Q: How does a small helical binder grip a surface where greasy side chains lie among acidic ones?

A: It has to cover the nonpolar groups without leaving buried charges unpartnered. The target here is a head decoration protein from Caulobacteraceae. All structures and outcomes below are model predictions, with no binding measurements behind them.

Q: The target sequence is MSIITGEAEAAYEDFAEDFEDGVLTVPGEATSDGQGGWVPGAPVTHDCKALVTDYSDYRRISLGIPATDRQVLVLGGSLPAGVIPAKGHKITAPDPSNGGAMRTFDVIAKTGDPASALYKLQAS

The starting binder is DRDRDRDRKDRDFRRRRERIKKRLERTARKLRSLLKRAEKKGGAGKDDFRKVLKILRLFLRILEVFDD

The two are predicted to dock like this:
Amino acid sequence: MSIITGEAEAAYEDFAEDFEDGVLTVPGEATSDGQGGWVPGAPVTHDCKALVTDYSDYRRISLGIPATDRQVLVLGGSLPAGVIPAKGHKITAPDPSNGGAMRTFDVIAKTGDPASALYKLQAS
Amino acid sequence: DRDRDRDRKDRDFRRRRERIKKRLERTARKLRSLLKRAEKKGGAGKDDFRKVLKILRLFLRILEVFDD
Repeated sequence: MSIITGEAEAAYEDFAEDFEDGVLTVPGEATSDGQGGWVPGAPVTHDCKALVTDYSDYRRISLGIPATDRQVLVLGGSLPAGVIPAKGHKITAPDPSNGGAMRTFDVIAKTGDPASALYKLQAS
Repeated sequence: DRDRDRDRKDRDFRRRRERIKKRLERTARKLRSLLKRAEKKGGAGKDDFRKVLKILRLFLRILEVFDD
């Protein structure tokens, strides 16, 4: 690995430490009960790197975001391939407004996802 | 005094947000400098340029979250 690439990756890793250890929870797939019905599967959890932040007043007004919602950023590279946050998932991460205590949010929406490097989640 | 507690928490959020934004800007400047070093290598720096640019683009997209 070259010195230039090594320094760039070190800069990325140094900043990624501002992201906290979080957990994405995906609802289990419905499975047959063998009688023509369906049962929900157990939820699946994935460790990730997440950052709970807020929306500006301008964004809340222009996008219709309730005051109770937060923006949670998730580094796409911290999730297993093919695991994509979506509405109905839950994201658990330290809440800076509560001393860093872990809080589980419902994912309401996902925005800004070209090339899956960064997921911007509206979370409640 | 719930109003004072809410105001303090709002200020703490803004300070944290501003600290992260300043770190992002500092890192983006470093990445731009590395990009220029890779460019100066010409063909020998092509792979470095691509890898640094990918990381820089990620940081710029994060910065968009923190800009008003």

How do they meet?

A: Two binder helices lie against the target's N-terminal helical region and neighbouring strands. Each mutant carries swaps in the binder and is compared with the current lead, initially this starting design.

Q: What does Lys9Ile+Phe13Glu+Asp68Asn do? In the first helix, Phe13 rests on target Thr53, Pro96 and Ser97; the other two only graze the target.

A: It is predicted to be tolerated, and the lead stays. Glu13 forms a salt bridge with target Arg70 and Ile9 meets target Ser97, perhaps offsetting the lost ring.

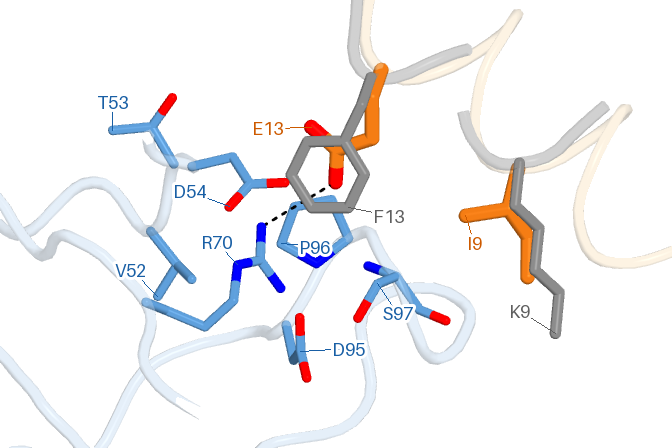
Phe13Glu and Lys9Ile near target Thr53, Arg70, Pro96 and Ser97, with old side chains gray, new ones orange and target residues blue. Throughout, dashed lines are the polar contacts of just the one model drawn; some don't hold up in repeat predictions, and the text doesn't count them.

Q: And Arg17Thr+Arg37Phe+Asp48Asn? Arg17 hydrogen-bonds to the target's Asp54 backbone, Arg37 pairs with target Glu7, and second-helix Asp48 bonds to target Ser2 and Thr5.

A: Predicted binding is much weaker. Both arginine interactions disappear, while Asn48 keeps its hydrogen bonds but leaves target Ile4. A neutral amide may hold those hydroxyls less well than a carboxylate.

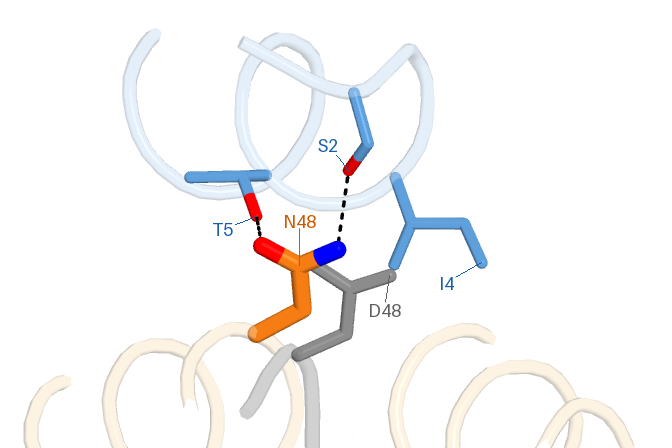
Asp48Asn beside target Ser2, Ile4 and Thr5.

Q: What about Arg23Ile+Asp48His+Arg61Tyr? Arg23 pairs with target Asp14 and Asp18, Asp48 holds target Ser2 and Thr5, and Arg61 skims target Leu118.

A: This is predicted to be very damaging, with no reliable placement of the binder. Removing polar anchors from both helices is a plausible cause.

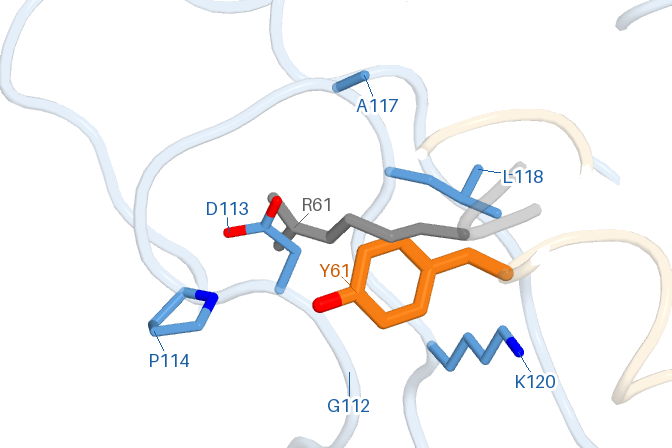
Arg61Tyr near target Asp113, Leu118 and Lys120.

Q: How does Phe13His+Leu34Ile+Glu64Arg fare? Phe13 covers target Pro96, Leu34 lies across target Ile4, Glu7 and Ala8, and Glu64 brushes target Lys120.

A: It is predicted to bind more weakly. His13 hardly reaches the target, Ile34 retains only target Glu7, and several first-helix hydrogen bonds vanish. Isoleucine branches nearer the backbone and may fit less well than leucine.

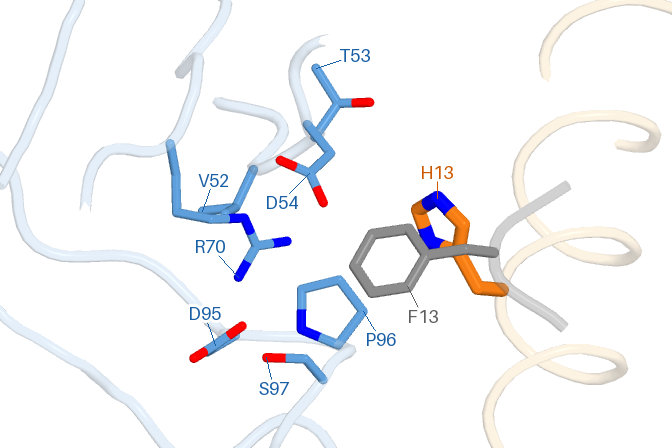
Phe13His beside target Thr53, Pro96 and Ser97.

Q: Take Phe13Tyr+Leu34Tyr+Leu58Ala. Alongside those two first-helix sites, it changes a leucine lying against target Tyr12 and Ala117.

A: Much weaker binding is predicted, and the pose is uncertain. Tyr34 may crowd the target helix while Ala58 leaves a hollow.

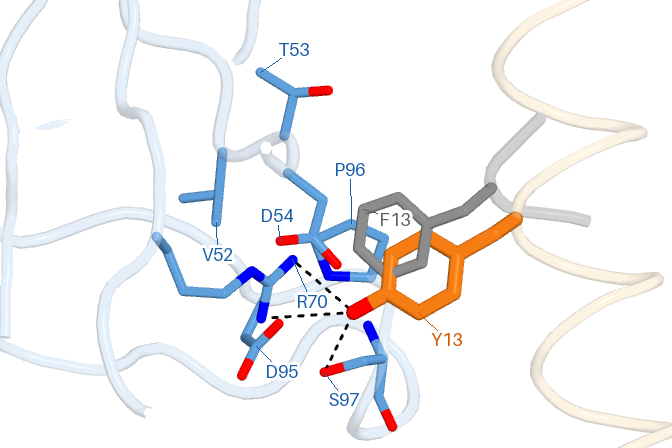
Phe13Tyr near target Thr53, Arg70 and Pro96.

Q: What of Phe13Tyr+Ala38Glu+Ile62Val? Phe13 sits by target Thr53, Ala38 touches target Ile4, and Ile62 meets target Phe15 and Leu118.

A: The combination is predicted to be damaging. Tyr13 gains a hydrogen bond to target Thr53, but binder Arg16 and Arg17 lose theirs to the target backbone. Glu38 also puts charge against target Ile4, and Val62 probably fills its space less fully.

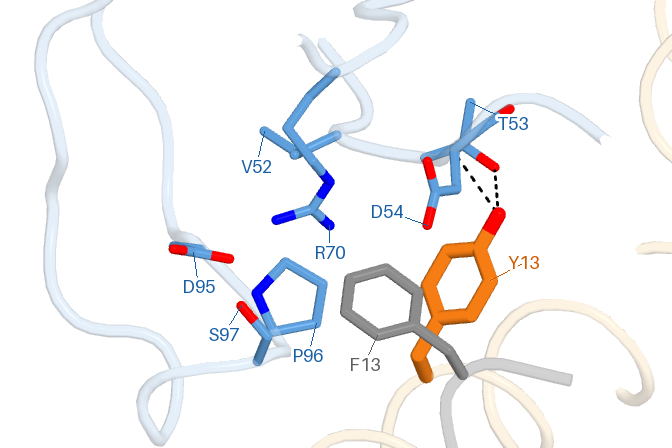
Phe13Tyr with target Val52, Thr53, Asp54 and Pro96.

Q: And Asp48Gln+Ile55Leu+Ile62Phe, all in the second helix? Asp48 bonds to target Ser2 and Thr5, Ile55 covers target Ala8 and Glu9, and Ile62 contacts target Phe15 and Leu118.

A: It is predicted to bind far more weakly. Gln48 loses the hydrogen bonds, and Leu55 shifts toward target Tyr12. Phe62 reaches target Leu75, but binder Ile20 leaves target Phe15, suggesting that the added bulk disturbs the fit.

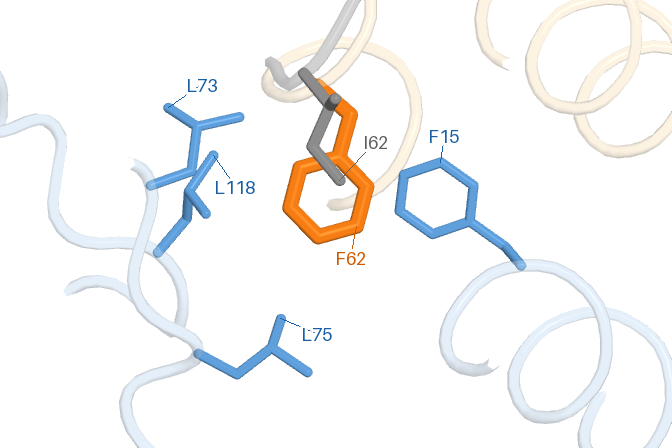
Ile62Phe among target Phe15, Leu73, Leu75 and Leu118.

Q: What happens with Leu34Ile+Ala38Phe+Ile62Lys? Leu34 and Ala38 share target Ile4, while Ile62 faces target Phe15 and Leu118.

A: Predicted binding is far weaker, with no trustworthy pose. Lysine would bring charge into a greasy patch, and Phe38 may be too large.

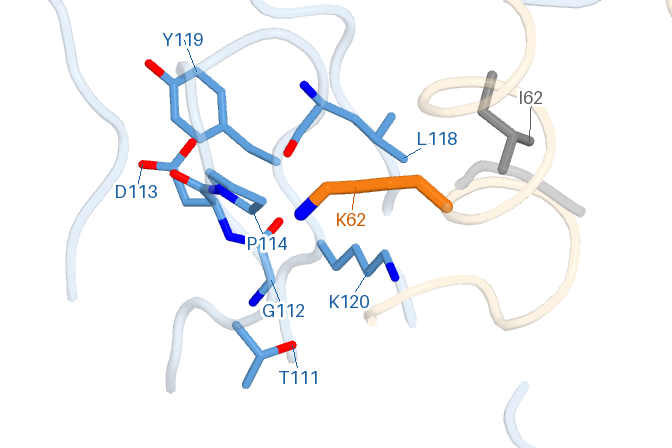
Ile62Lys overlaid on the lead's pose, near target Asp113, Leu118 and Lys120.

Q: Consider Arg16His+Phe59Tyr+Glu64Asn. Arg16 contacts target Leu51, Pro96 and the Val52 backbone; Phe59 meets target Tyr12 and Phe15; Glu64 lies at the edge.

A: These swaps are predicted to be highly damaging. His16 keeps only target Pro96. Tyr59 bonds to target Asp18, and binder Arg23 loses target Asp14, so the new hydroxyl may pull the interface out of register.

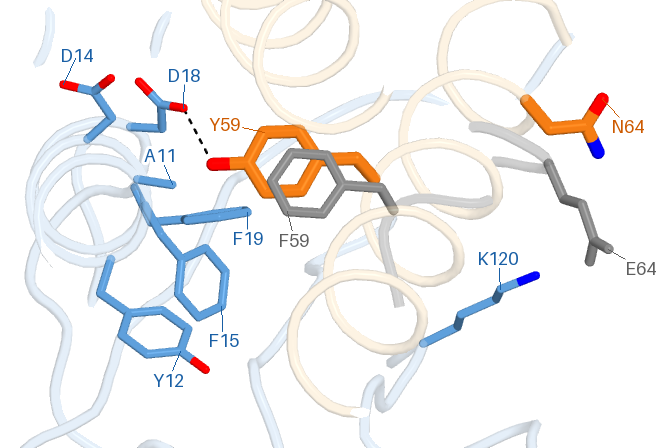
Phe59Tyr and Glu64Asn with target Tyr12, Phe15, Asp18 and Lys120.

Q: How about Phe13Glu+Thr27Ala+Arg37Gln? Phe13 rests on target Pro96, Thr27 touches target Ala11, and Arg37 contacts target Ile4 and Glu7.

A: It is predicted to bind more tightly and becomes the current lead. Glu13 only approaches target Arg70, Ala27 has no steady partner, and Gln37 keeps target Ile4 without the salt bridge. Binder Ile55, Phe59 and Ile62 gain target Tyr12, Ala11 and Phe19, respectively. Trimming the first helix may let the second settle closer.

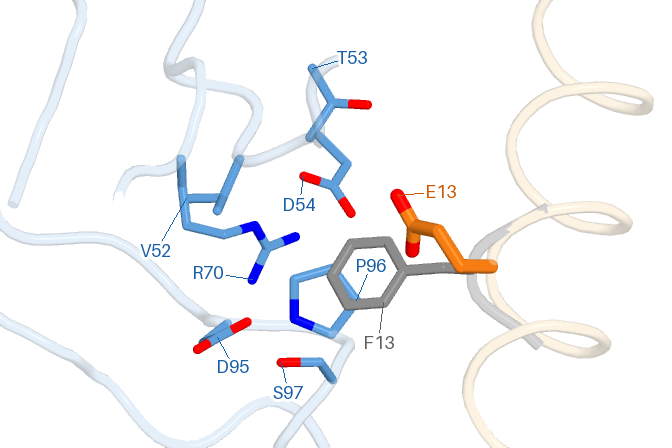
Phe13Glu near target Thr53, Asp54 and Arg70.

Q: From that lead, what does Arg17Lys+Leu31Phe+Leu34Phe do? Arg17 bonds to target Thr53 and Asp54, and both leucines touch target Ala8.

A: A far weaker interaction is predicted, and the binder's position is unresolved. The rings probably need more room than this helical face offers.

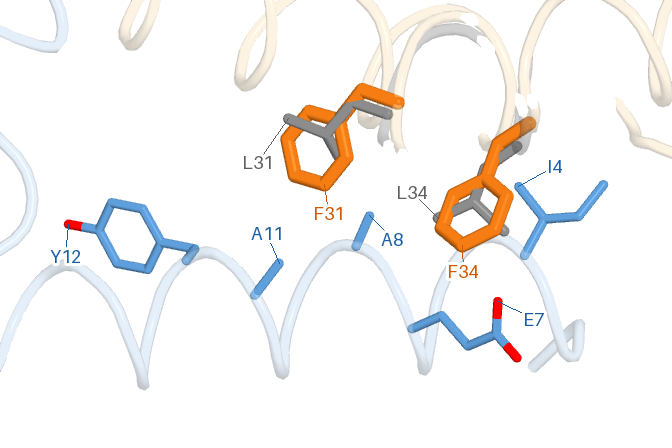
Leu31Phe and Leu34Phe facing target Ile4, Glu7, Ala8 and Ala11.

Q: And Arg17Lys+Arg61Ala+Glu64Asp? Arg17 has those same hydrogen bonds, Arg61 leans on target Leu118, and Glu64 pairs with target Lys120.

A: Predicted binding is weaker. Lys17 finds no steady partner, and Ala61 and Asp64 scarcely reach the target. In this lead, shortening all three seems to cost useful edge contacts.

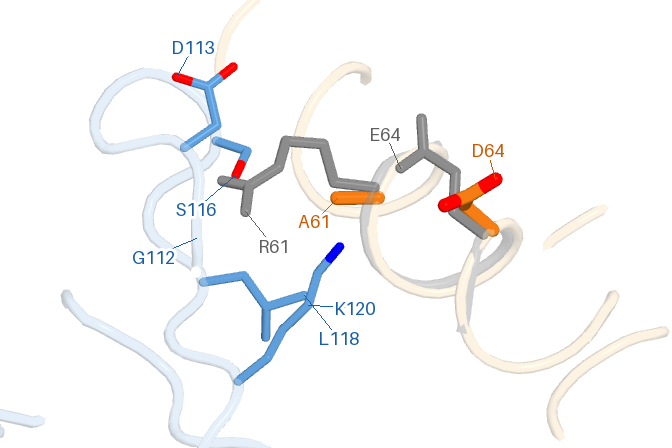
Arg61Ala and Glu64Asp near target Ser116, Leu118 and Lys120.

Q: What about Lys51Val+Phe59Ala+Phe66Leu? Lys51 touches target Thr5, Phe59 covers target Ala11, Tyr12 and Phe15, and Phe66 grazes target Leu51, Thr53 and Leu73.

A: This is predicted to be advantageous, making it the current lead. Val51 keeps target Thr5, Ala59 keeps target Phe15, and Leu66 remains marginal. Binder Leu31 gains target Ala11 and Ile20 trades target Phe15 for Asp18. Less bulk may allow closer seating, though no swap can be credited alone.

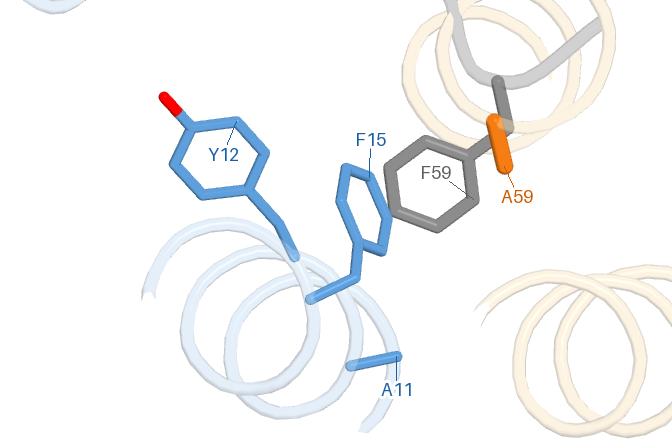
Phe59Ala beside target Ala11, Tyr12 and Phe15.

Q: How does Ser33Arg+Arg50Ala+Glu64Asp compare? None of these has a steady target partner in the current lead.

A: It is predicted to be tolerated and is not carried forward. The replacements also stay clear of the target, which likely explains the indifference.

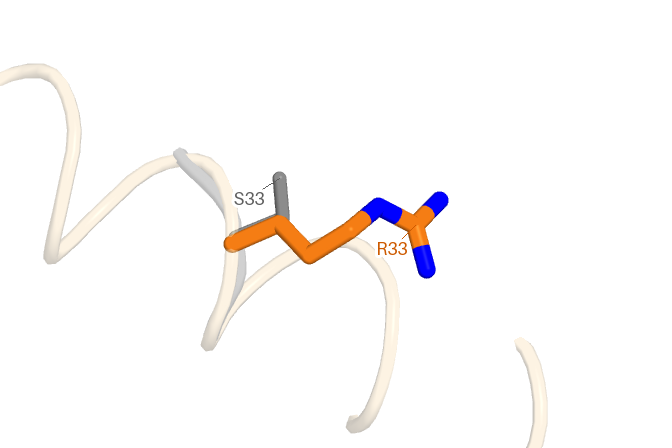
Ser33Arg, with no target residue close enough to be drawn.

Q: And Asp7Ser+Arg17Lys+Phe49Gln? Only Arg17 now comes near the target, brushing its Thr53.

A: Predicted binding is about the same, so the lead stands. No replacement makes a lasting contact. Arg17 had already lost its hydrogen bonds, so there was probably little to give up.

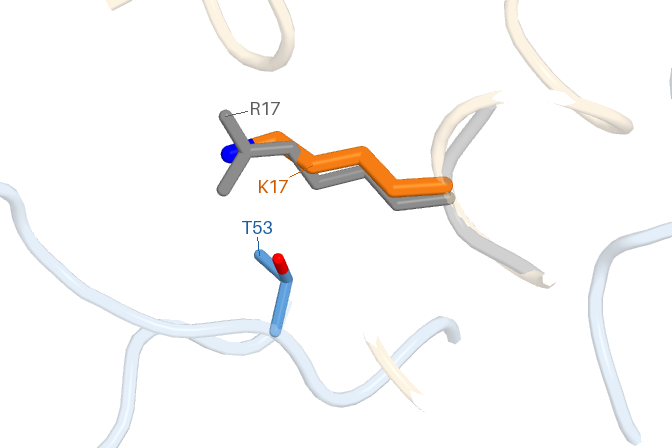
Arg17Lys near target Thr53.

Q: What follows from Ile20Asn+Arg26Met+Leu31Phe? Ile20 lies on target Asp18 and Leu51, Arg26 has no regular partner, and Leu31 covers target Ala8 and Ala11.

A: The mutant is predicted to bind much more weakly and has no dependable pose. Asn20 removes a nonpolar contact, and Phe31 may again crowd the helix.

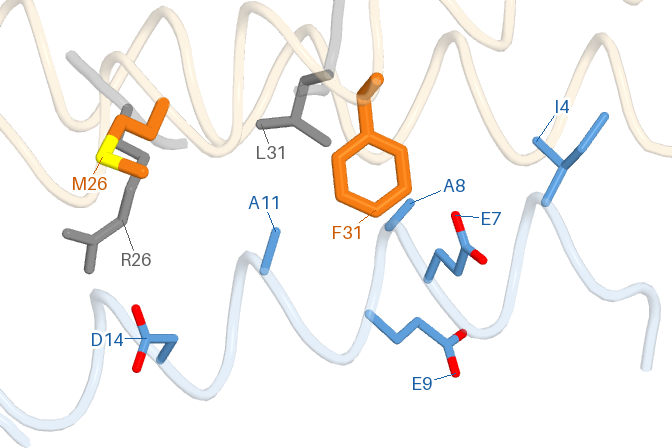
Leu31Phe and Arg26Met overlaid on the lead's pose, near target Ala8, Ala11 and Asp14.

Q: Take Lys30Phe+Gln37Glu+Arg61Ser. Lys30 skims target Glu7, Gln37 touches target Ile4, and Arg61 hovers by target Asp113 and Leu118.

A: Little change in binding is predicted, and the lead is kept. Phe30 settles against target Glu7, perhaps balancing the repulsion between that residue and Glu37. Ser61 stays peripheral.

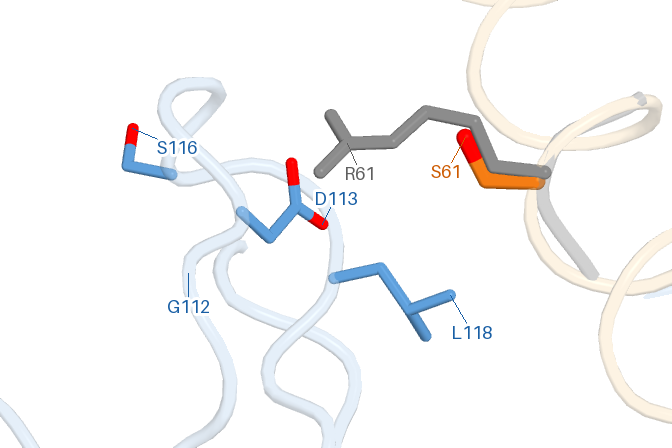
Arg61Ser near target Asp113, Ser116 and Leu118.

Q: What of Arg16Ala+Ile20Ser+Ala27Gly? Arg16 pairs with target Glu20 and rests on target Pro96, Ile20 meets target Asp18 and Leu51, and Ala27 grazes target Phe15.

A: It is predicted to be severely damaging. Ala16 and Gly27 lose touch with the target. Ser20 bonds to target Asp18, which apparently cannot repay the lost packing and salt bridge; glycine may also loosen the helix.

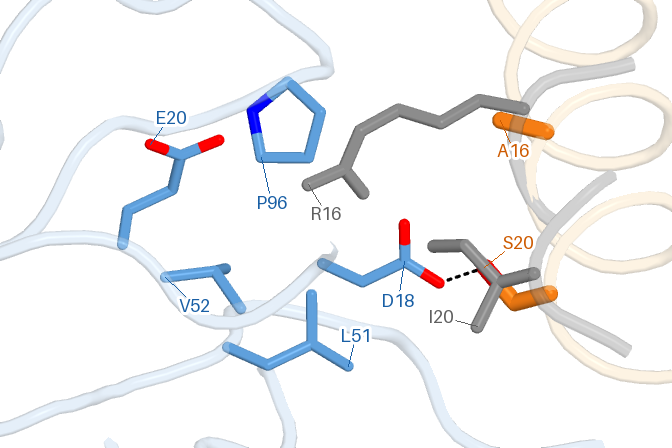
Arg16Ala and Ile20Ser with target Asp18, Glu20, Leu51 and Pro96.

Q: And Ile20Glu+Ala38Asp+Val51Met? Ile20 contacts target Asp18 and Leu51, Ala38 brushes target Ile4, and Val51 touches target Thr5.

A: Predicted binding is much weaker, with no convincing pose. Glu20 would face an acidic residue and Asp38 a greasy one, both likely poor matches.

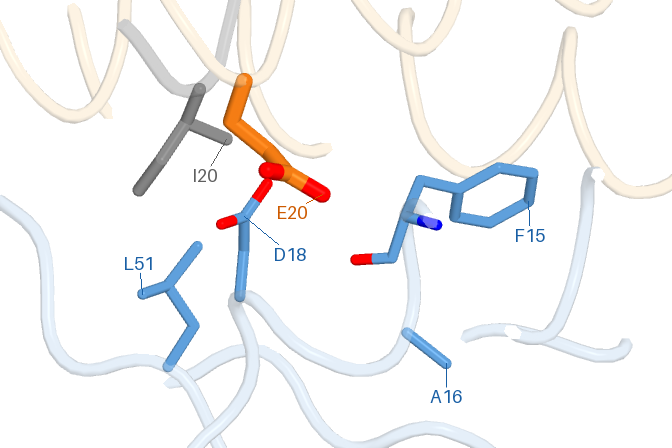
Ile20Glu overlaid on the lead's pose, near target Phe15, Asp18 and Leu51.

Q: Which design comes out best?

A: The one combining Phe13Glu+Thr27Ala+Arg37Gln with Lys51Val+Phe59Ala+Phe66Leu. It is predicted to bind far more tightly than the start, with a confidently modelled interface.

Its sequence is DRDRDRDRKDRDERRRRERIKKRLERAARKLRSLLKQAEKKGGAGKDDFRVVLKILRLALRILEVLDD

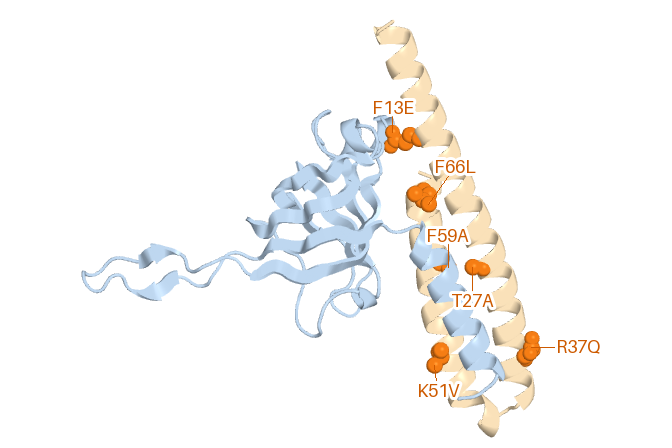
The final complex, with the target pale blue, the binder pale orange and side chains that differ from the start as orange spheres.

Q: What does this target want from a binder?

A: The predictions favor aliphatic side chains at the centre: binder Leu31 and Leu34 over target Ala8, Ile20 against target Leu51, and Leu24, Ile55, Leu58 and Ile62 around target Phe15. Small residues suit binder positions 27, 38 and 59.

Around that core, they favor matched polar groups: binder Arg16 with target Glu20, Arg23 with target Asp18, Glu13 with target Arg70, and Asp48 with target Ser2 and Thr5.

Because swaps came in groups, the warnings are inferences: avoid rings at binder positions 31, 34 and 62, polar residues at 20, charge at 38 or 62, and replacing Arg16 or Asp48. Binder positions away from the target, such as 7, 33, 49 and 50, appear freer to vary.